# Reading a minibinder's interface with a bacterial PIN domain

The target is a bacterial PIN domain-containing protein, and the binder is a 93-residue minibinder.

Target sequence: MIAVDTNIIVRLLTNDDVSQARRAAEIIRNNEVFVTKTVLLETEWVLRYAYRIDRNTLADSVKRFLSLSNVHAEDPGSVTKAISWHESGLDFADALHLASANRAEKFVTFDRDMVKKSKEITDRYIPEVVEA

Starting binder sequence: GKLAEELKKLAKKYAEFFKRFLEESDDDDDDDDDDIVLLEILFQIAAYQLSDLAKEYAKEDGESEEEVKKIAEKVINDLRKEFEEAIEELKSR

The two are predicted to dock like this:
């Protein structure tokens, strides 16, 4: 099993550099691949802001990438929840932070939009998101 | 024109990647379903990038959105045919 950094995933998905995309494809197809939550978070951010991939396309692409039989996310239960909550309207970073806070009763934030959007989620195991 | 040539150039790069992806695929491997999913992701992102580039070009050159959309749809549909051929080849293995 290997772990990959953000650039391996970005090069594969965008085909921005042909030789690096080919090498990234070889690495991912021929290995059991572990993806940390921090790499996943950075990958989503890079694709959204540097490559301007729209929210819905990116959410679907990330979900499908993680569905590959040889691709294993860190804390897969939390990552699955984060994807679902992101599909429901939360920013991906917020969803991943909130899903990872599984030992907390409350999640405290200055982000009023996050507080509002979290109330629309119907998962019984979501921490209560409260304004600071 | 210039927009069509830039979009075709980029689409050709994606099509060549799909073909190479197939050439490097193991014919005896039972992970063809994963290769199909990966090709689907690659096409989805490629189609988005072509559409986004077309919109950027329209803003800079002042061409009509409708003409730009028509050109982009043509290029994306041609790429879709290459993608679908790759998928059918994987399914036939």
């Amino acid at each position: 099993m290997i772990a990959v950094d953000t650039n391996i995933i970005v090069r594969l998905l965008t085909n921005d550099d042909v030789s690096q995309a080919r090498r990234a494809a070889e690495i991912i197809r021929n290995n059991e691949v572990f993806v940390t939550k921090t790499v996943l978070l950075e990958t989503e951010w890079v694709l959204r802001y540097a490559y301007r991939i729209d929210r819905n396309t990116l959410a679907d692409s990330v979900k499908r990438f993680l569905s590959l039989s040889n691709v294993h996310a860190e804390d897969p239960g939390s990552v699955t929840k984060a994807i679902s909550w992101h599909e429901s309207g939360l920013d991906f970073a917020d969803a991943l932070h909130l899903a990872s806070a599984n030992r907390a009763e409350k999640f405290v934030t200055f982000d009023r939009d996050m507080v509002k959007k979290s109330k629309e989620i119907t998962d019984r195991y979501i921490p209560e998101v409260v304004e600071a | 024109g210039k927009l069509a040539e830039e979009l075709k150039k980029l689409a050709k790069k994606y099509a060549e990647f799909f073909k190479r992806f197939l050439e490097e695929s193991d014919d005896d491997d039972d992970d063809d379903d994963d290769d199909i999913v990966l090709l689907e992701i690659l096409f989805q992102i490629a189609a988005y990038q072509l559409s986004d580039l077309a919109k950027e070009y329209a803003k800079e050159d002042g061409e009509s959105e409708e003409e730009v959309k028509k050109i982009a749809e043509k290029v994306i549909n041609d790429l879709r045919k290459e993608f679908e051929e790759a998928i059918e080849e994987l399914k036939s293995r």

The site runs from target L12 to R29 and from Y51 to N70, mixing hydrophobic side chains with arginines and polar loops. The binder's first helix lies against target N15, A21, R22 and R29. Its second reaches from target S69 past R64 and L13 to the R52–D54 loop.

All structures and binding effects here are computed predictions, not experimental measurements. Each step alters the working design, the best so far, and is compared with it.

## Step 1: Position 44

Changing Q to Y at position 44 is predicted to reduce affinity sharply. Binder Q44, in the second helix, rests against target T57 and hydrogen-bonds to D60 and S61. With tyrosine, the model finds no reliable placement for the binder. The ring may be too bulky here, and the change is dropped.

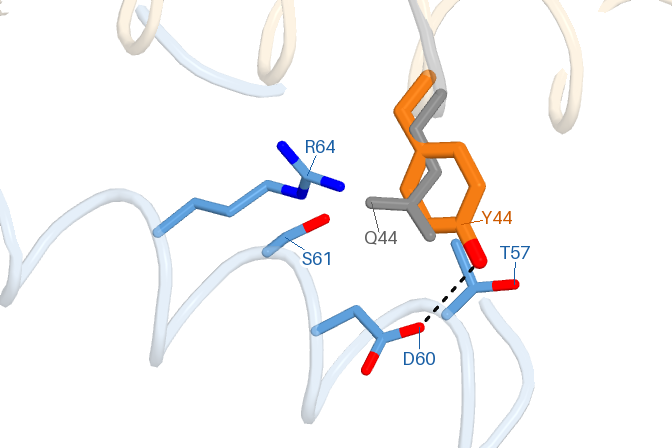
Q to Y at position 44 beside target T57, D60, S61 and R64, with the old side chain gray, the new one orange and target residues blue. Dashes in these pictures mark polar contacts in a single prediction; the text goes by what most predictions agree on, which may be fewer bonds.

## Step 2: Position 41

Were the binder to take on I to E at position 41, the predicted result would be a loss of binding. Binder I41 sits against target S61, R64 and F65. Glutamate hydrogen-bonds to S61 and pairs with R64 but leaves F65, while binder E40 loses its own R64 salt bridge and Q44 its hydrogen bonds. The new bridge apparently just replaces an old one while putting charge in a hydrophobic spot. I41 stays.

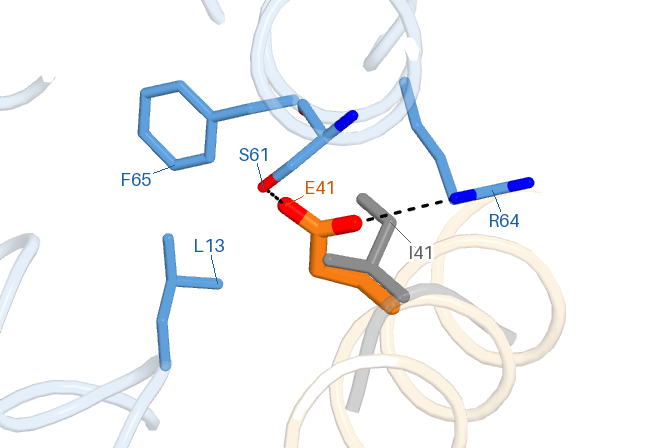
I to E at position 41, with target L13, S61, R64 and F65.

## Step 3: Position 24

When E to D at position 24 is introduced, predicted binding holds steady. Binder E24, in the first helix, only grazes target R22 and R29, whereas aspartate forms a salt bridge with R22. Exposed ion pairs often gain little because water already satisfies both partners, which may apply here. E24 is retained.

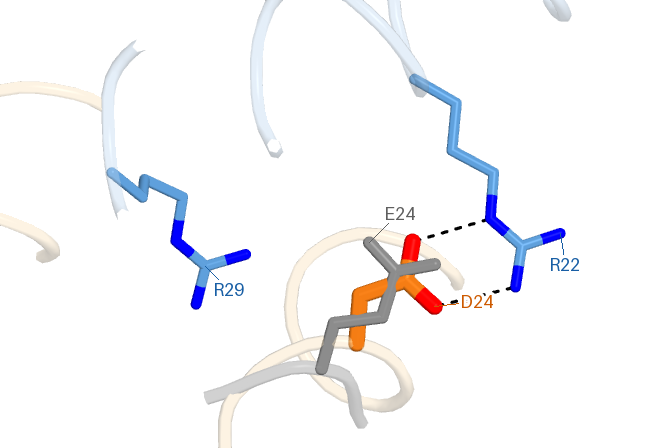
E to D at position 24, with target R22 and R29.

## Step 4: Positions 17, 37, 42 and 48

Together, F to Y at position 17, V to I at 37, L to Y at 42 and Y to T at 48 reduce predicted affinity. Binder Y17 loses packing on target A21 and R22, and Y42 trades L12 and L13 for T14 and N15. T48 keeps only I53 of the target loop, while I37 preserves valine's contacts. Lost hydrophobic packing is a plausible cause, but no single change can be blamed. None is kept.

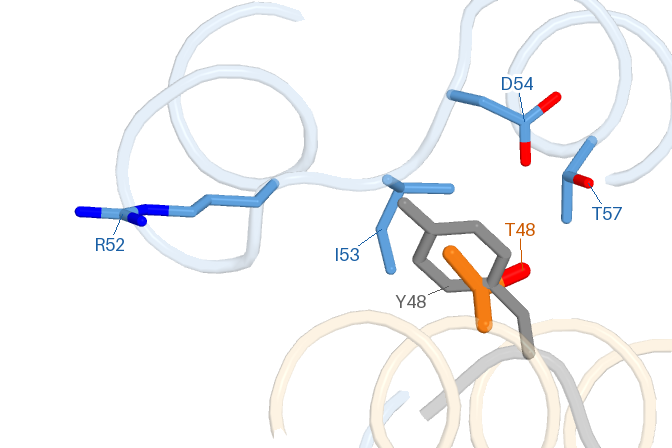
Y to T at position 48, with target R52, I53, D54 and T57.

## Step 5: Positions 13, 21, 34 and 35

With K to Q at position 13, F to Q at 21, D to T at 34 and D to Q at 35, the binder would suffer a large predicted loss of binding. Binder Q13 lets go of target V18, and Q21 hydrogen-bonds to R29 without phenylalanine's packing. T34 loses the hydrogen bonds to target S69, and Q35 replaces the R29 salt bridge with a neutral hydrogen bond. This end of the interface probably loses several supports at once. The set is discarded.

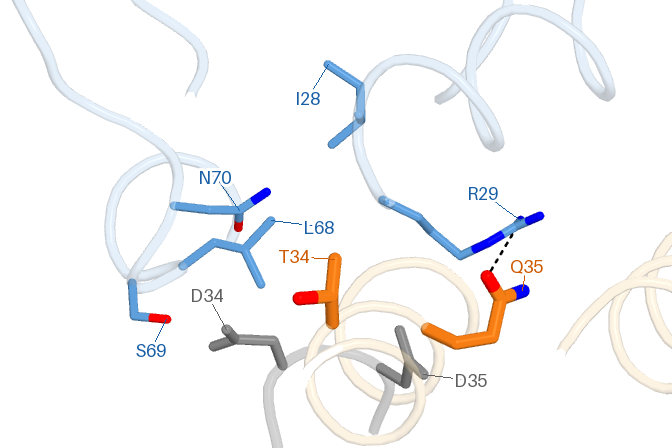
D to T at position 34 and D to Q at 35, with target R29, L68 and S69.

## Step 6: Positions 21, 35, 42 and 45

When F to W at position 21, D to W at 35, L to Q at 42 and I to A at 45 are introduced, predicted binding declines. Binder W21 moves from target R29 to A25, and W35 packs on R29 but cannot pair with its charge. Q42 and A45 turn toward target N15, giving up packing on L12, L13 and I53. New hydrogen bonds seem a poor exchange for these losses, and the working design stands.

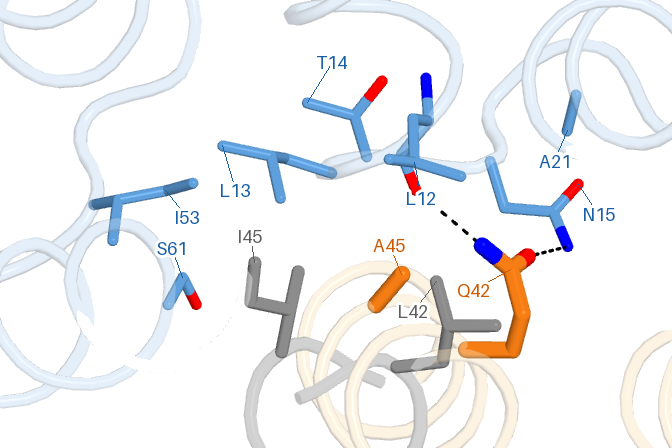
I to A at position 45 and L to Q at 42, with target L12, L13, N15 and I53.

## Step 7: Position 17

Changing F to L at position 17 strongly reduces predicted affinity. Binder F17 lies against target N15, A21 and R22, and with leucine no dependable complex emerges. Because leucine is also hydrophobic, the ring's size and flat shape probably matter. F17 stays.

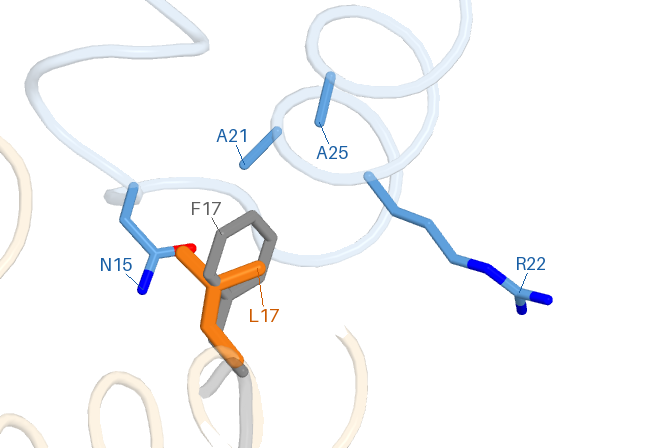
F to L at position 17, with target N15, A21, R22 and A25.

## Step 8: Positions 13, 21, 44 and 49

Were the binder to adopt K to R at position 13, F to W at 21, Q to I at 44 and Q to F at 49, a loss of binding would be expected. Binder W21 reaches target L12, A25 and R29, and F49 gains packing on T14, Y51 and I53. However, R13 loses the hydrogen bond to target N15, and I44 leaves T57, D60 and S61 for R64. Extra hydrophobic contact does not guarantee a better fit, and the set is dropped.

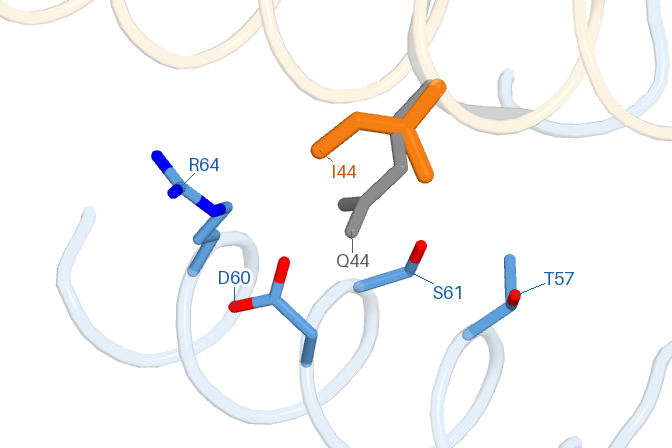
Q to I at position 44, with target T57, D60, S61 and R64.

## Step 9: Positions 24, 34, 35 and 56

When E to F at position 24, D to N at 34, D to Y at 35 and E to L at 56 enter the working design, predicted binding declines steeply. The binder has no trustworthy placement, so new contacts cannot be read. The set removes four acids, including D35 and E56, which pair with target R29 and R52. Losing those pairs may contribute. Nothing carries forward.

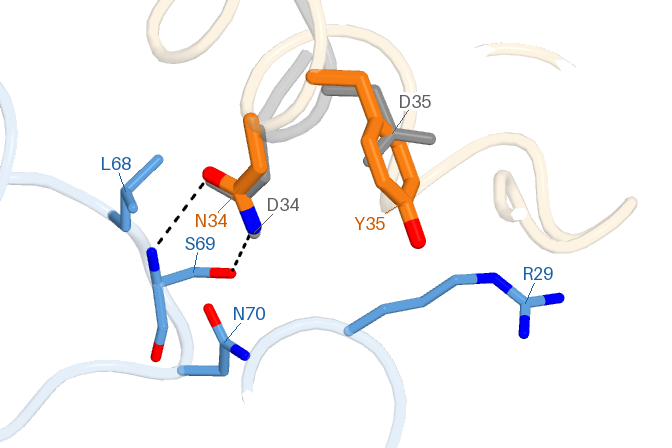
D to N at position 34 and D to Y at 35, with target R29, L68 and S69.

## Step 10: Positions 40, 41, 48 and 56

The combination of E to Q at position 40, I to V at 41, Y to K at 48 and E to Q at 56 greatly reduces predicted affinity. Again, the model cannot settle on a complex. Binder E40 and E56 had paired with target R64 and R52, and K48 puts positive charge where tyrosine lay against R52. Poorer charge matching is one possible explanation. The set is rejected.

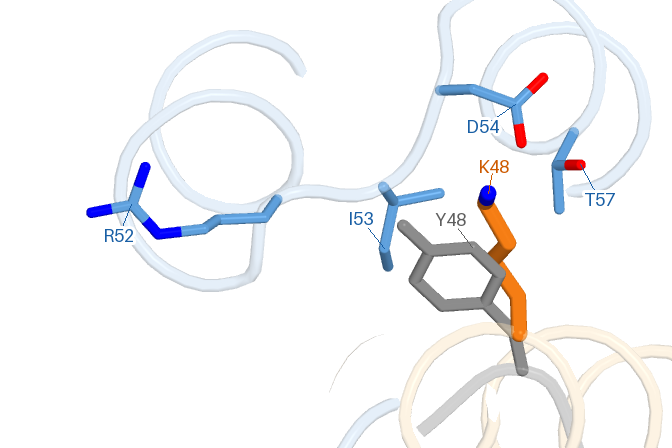
Y to K at position 48, with target R52, I53, D54 and T57.

## Step 11: Positions 24, 40, 48 and 49

Taking on E to Q at position 24, E to A at 40, Y to L at 48 and Q to I at 49 would bring a predicted loss of binding. The binder shifts on the target. A40 loses the salt bridge to target R64, and L48 abandons the R52–D54 loop for R64. Binder I49 picks up target I53, while Q24 stays marginal. The lost polar contacts may have held the second helix in register. The working design is unchanged.

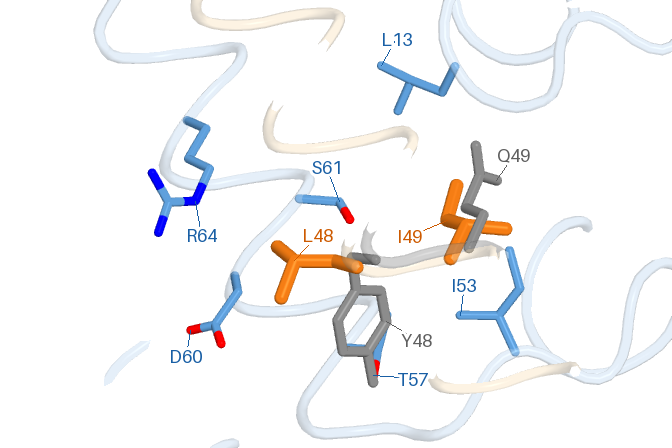
Y to L at position 48 and Q to I at 49, with target I53, T57 and R64 and the old binder laid onto the new pose.

## Step 12: Positions 17, 42, 44 and 49

When F to P at position 17, L to I at 42, Q to F at 44 and Q to Y at 49 are introduced, predicted binding falls sharply. Binder P17 retains only target N15, and proline tends to disrupt helices. I42 merely brushes target L12 and L13, while the rings at 44 and 49 find little to rest on. Both helices appear to lose their fit, and none of this is kept.

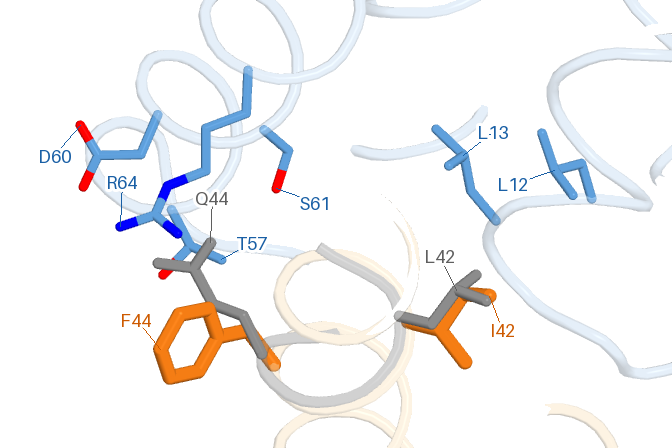
Q to F at position 44 and L to I at 42, with target L12, L13, T57 and R64.

## Step 13: Positions 14, 20, 21 and 41

The variant with Y to Q at position 14, R to A at 20, F to Q at 21 and I to Y at 41 has much lower predicted affinity. No credible bound arrangement emerges. It removes binder rings that lay against target N15 and R29, along with the packing on R22 from position 20, and tyrosine may crowd the space beside target F65. These effects cannot be separated, and the set is discarded.

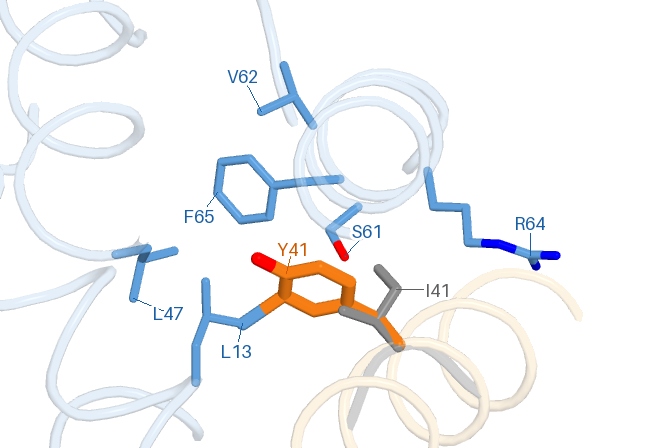
I to Y at position 41, with target L13, S61, R64 and F65.

## Step 14: Position 20

Were the binder to take on R to W at position 20, the predicted result would be an improvement in binding. Binder R20 packed against target R22, placing two positive charges close together. Tryptophan keeps that contact and extends to target A25 and E26, while binder Y14 gains hydrogen bonds to the target backbone at L13 and T14. Relieved repulsion and broader packing probably both help, despite some lost contact with target R29. W20 enters the working design.

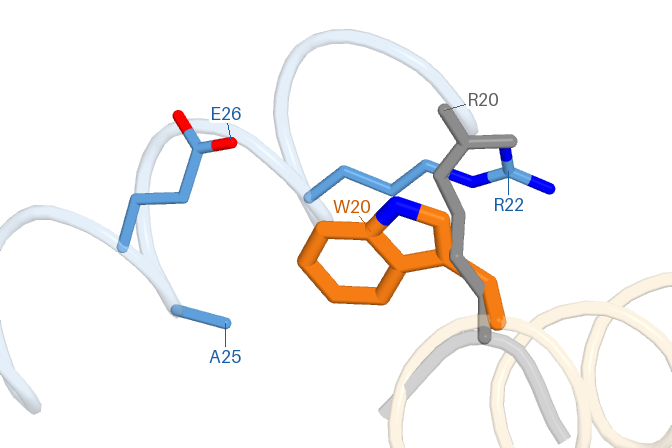
R to W at position 20, with target R22, A25 and E26.

## Step 15: Positions 24, 34, 44 and 48

When E to T at position 24, D to N at 34, Q to A at 44 and Y to N at 48 are introduced, predicted binding improves. Binder T24 removes a negative charge near target E26 and hydrogen-bonds to R29. N34 preserves the contacts with target L68 and S69. N48 leaves target R52 but keeps I53 and hydrogen-bonds to the side chain and backbone of D54.

Binder A44 gives up the hydrogen bond to target D60, suggesting that step 1 reflected bulk more than lost bonds. Credit belongs to the group, and all four changes carry forward.

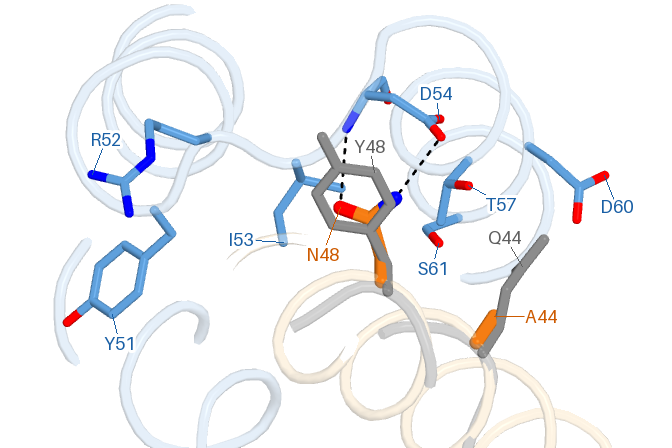
Y to N at position 48 and Q to A at 44, with target I53, D54, T57 and D60.

## Step 16: Position 17

Changing F to Y at position 17 is predicted to be affinity-neutral. Binder F17 now lies against target L12, N15, A21, R22 and A25. Tyrosine packs only on N15 and A21 but hydrogen-bonds to the backbone of L12 and A21, apparently an even trade. Set beside step 7, this suggests the aromatic ring is what counts. F17 remains.

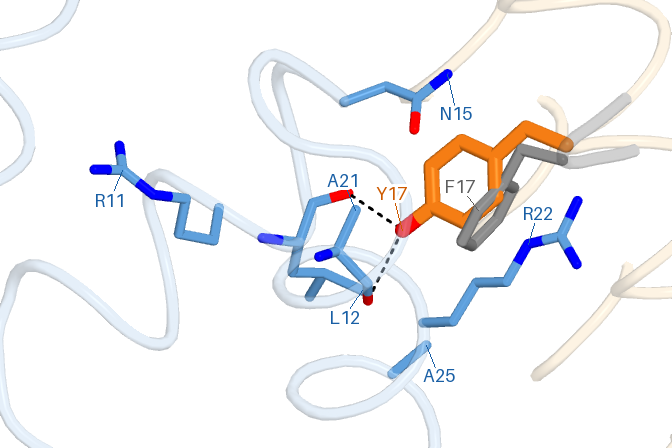
F to Y at position 17, with target L12, N15, A21, R22 and A25.

## Step 17: Positions 16, 21, 33 and 48

With E to D at position 16, F to I at 21, D to A at 33 and N to T at 48, the binder would show essentially no change in predicted binding. Binder positions 16 and 33 make little or no contact before or after. I21 loses packing but keeps the backbone hydrogen bond to target R29. T48 still meets target I53 and hydrogen-bonds to D54, a bond it lacked in step 4, so surroundings seem to matter. The set is not adopted.

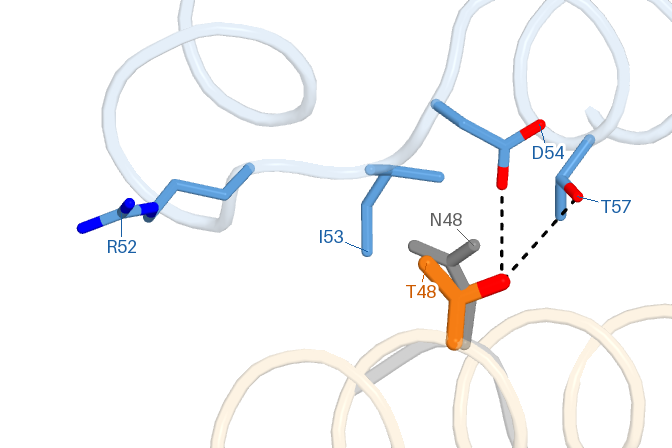
N to T at position 48, with target R52, I53, D54 and T57.

## Step 18: Positions 21, 34, 40 and 42

When F to W at position 21, N to L at 34, E to Q at 40 and L to P at 42 are introduced, predicted binding declines markedly. Binder W21 keeps its packing, but L34 cannot hydrogen-bond to target S69, and Q40 exchanges the R64 salt bridge for a hydrogen bond to D60. P42 scarcely reaches target L13 and may distort the second helix. Binder D35 also loses its bridge to target R29. The damage looks shared, and the set is dropped.

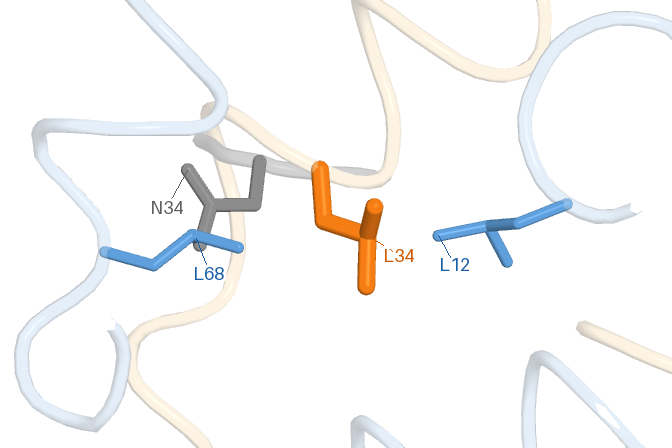
N to L at position 34, with target L12 and L68 and the old binder laid onto the new pose.

## Step 19: Position 30

Changing D to T at position 30 is affinity-neutral in the prediction. Neither residue, early in the binder's second helix, makes lasting contact with the target, which probably explains the indifference. Binder T24 loses its backbone hydrogen bond to target R29 without evident cost. D30 stays.

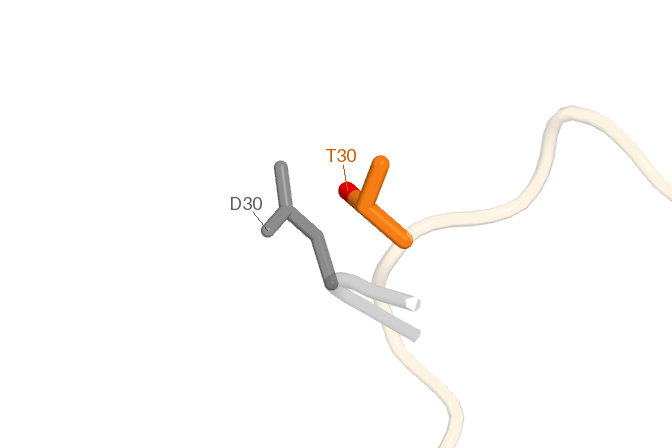
D to T at position 30, with no target residue close enough to be drawn.

## The final design and what the target favors

The best design is the one from step 15, carrying W20, T24, N34, A44 and N48. Its modelled interface is confident, and it is predicted to bind far better than the starting binder.

Final binder sequence: GKLAEELKKLAKKYAEFFKWFLETSDDDDDDDDNDIVLLEILFAIAANQLSDLAKEYAKEDGESEEEVKKIAEKVINDLRKEFEEAIEELKSR

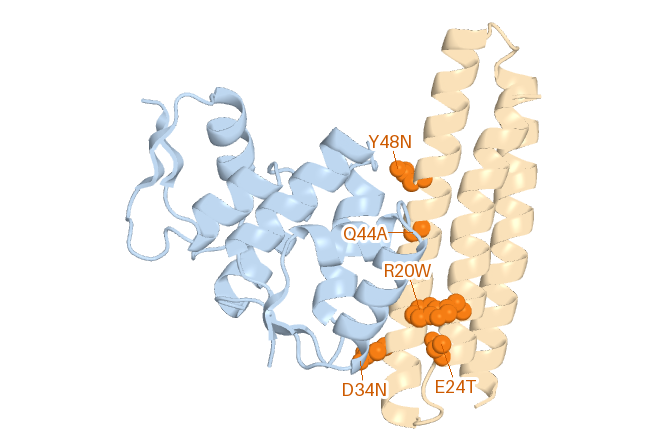
The final complex, with the target pale blue, the binder pale orange and side chains that differ from the start as orange spheres.

On the binder's first helix, the predictions favor an aromatic ring at 17, either F or Y, and tryptophan at 20 against target R22, A25 and E26. On the second, they favor isoleucine at 41 beside target F65. These preferences rest on single changes.

Evidence from grouped changes is less certain. It favors hydrophobic L42 and I45 against target L13 and I53, and acids at 35 and 40 facing target R29 and R64. It also favors compact hydrogen-bonding side chains at the edges: T24 for target R29, N or D at 34 for S69, and N or T at 48 for D54. Position 44 accepts alanine, while 16, 30 and 33 appear tolerant.

The predictions argue against positive charge beside target R22, an acid at binder position 41, bulky side chains at 44, loss of the ring at 17, and proline within either interface helix.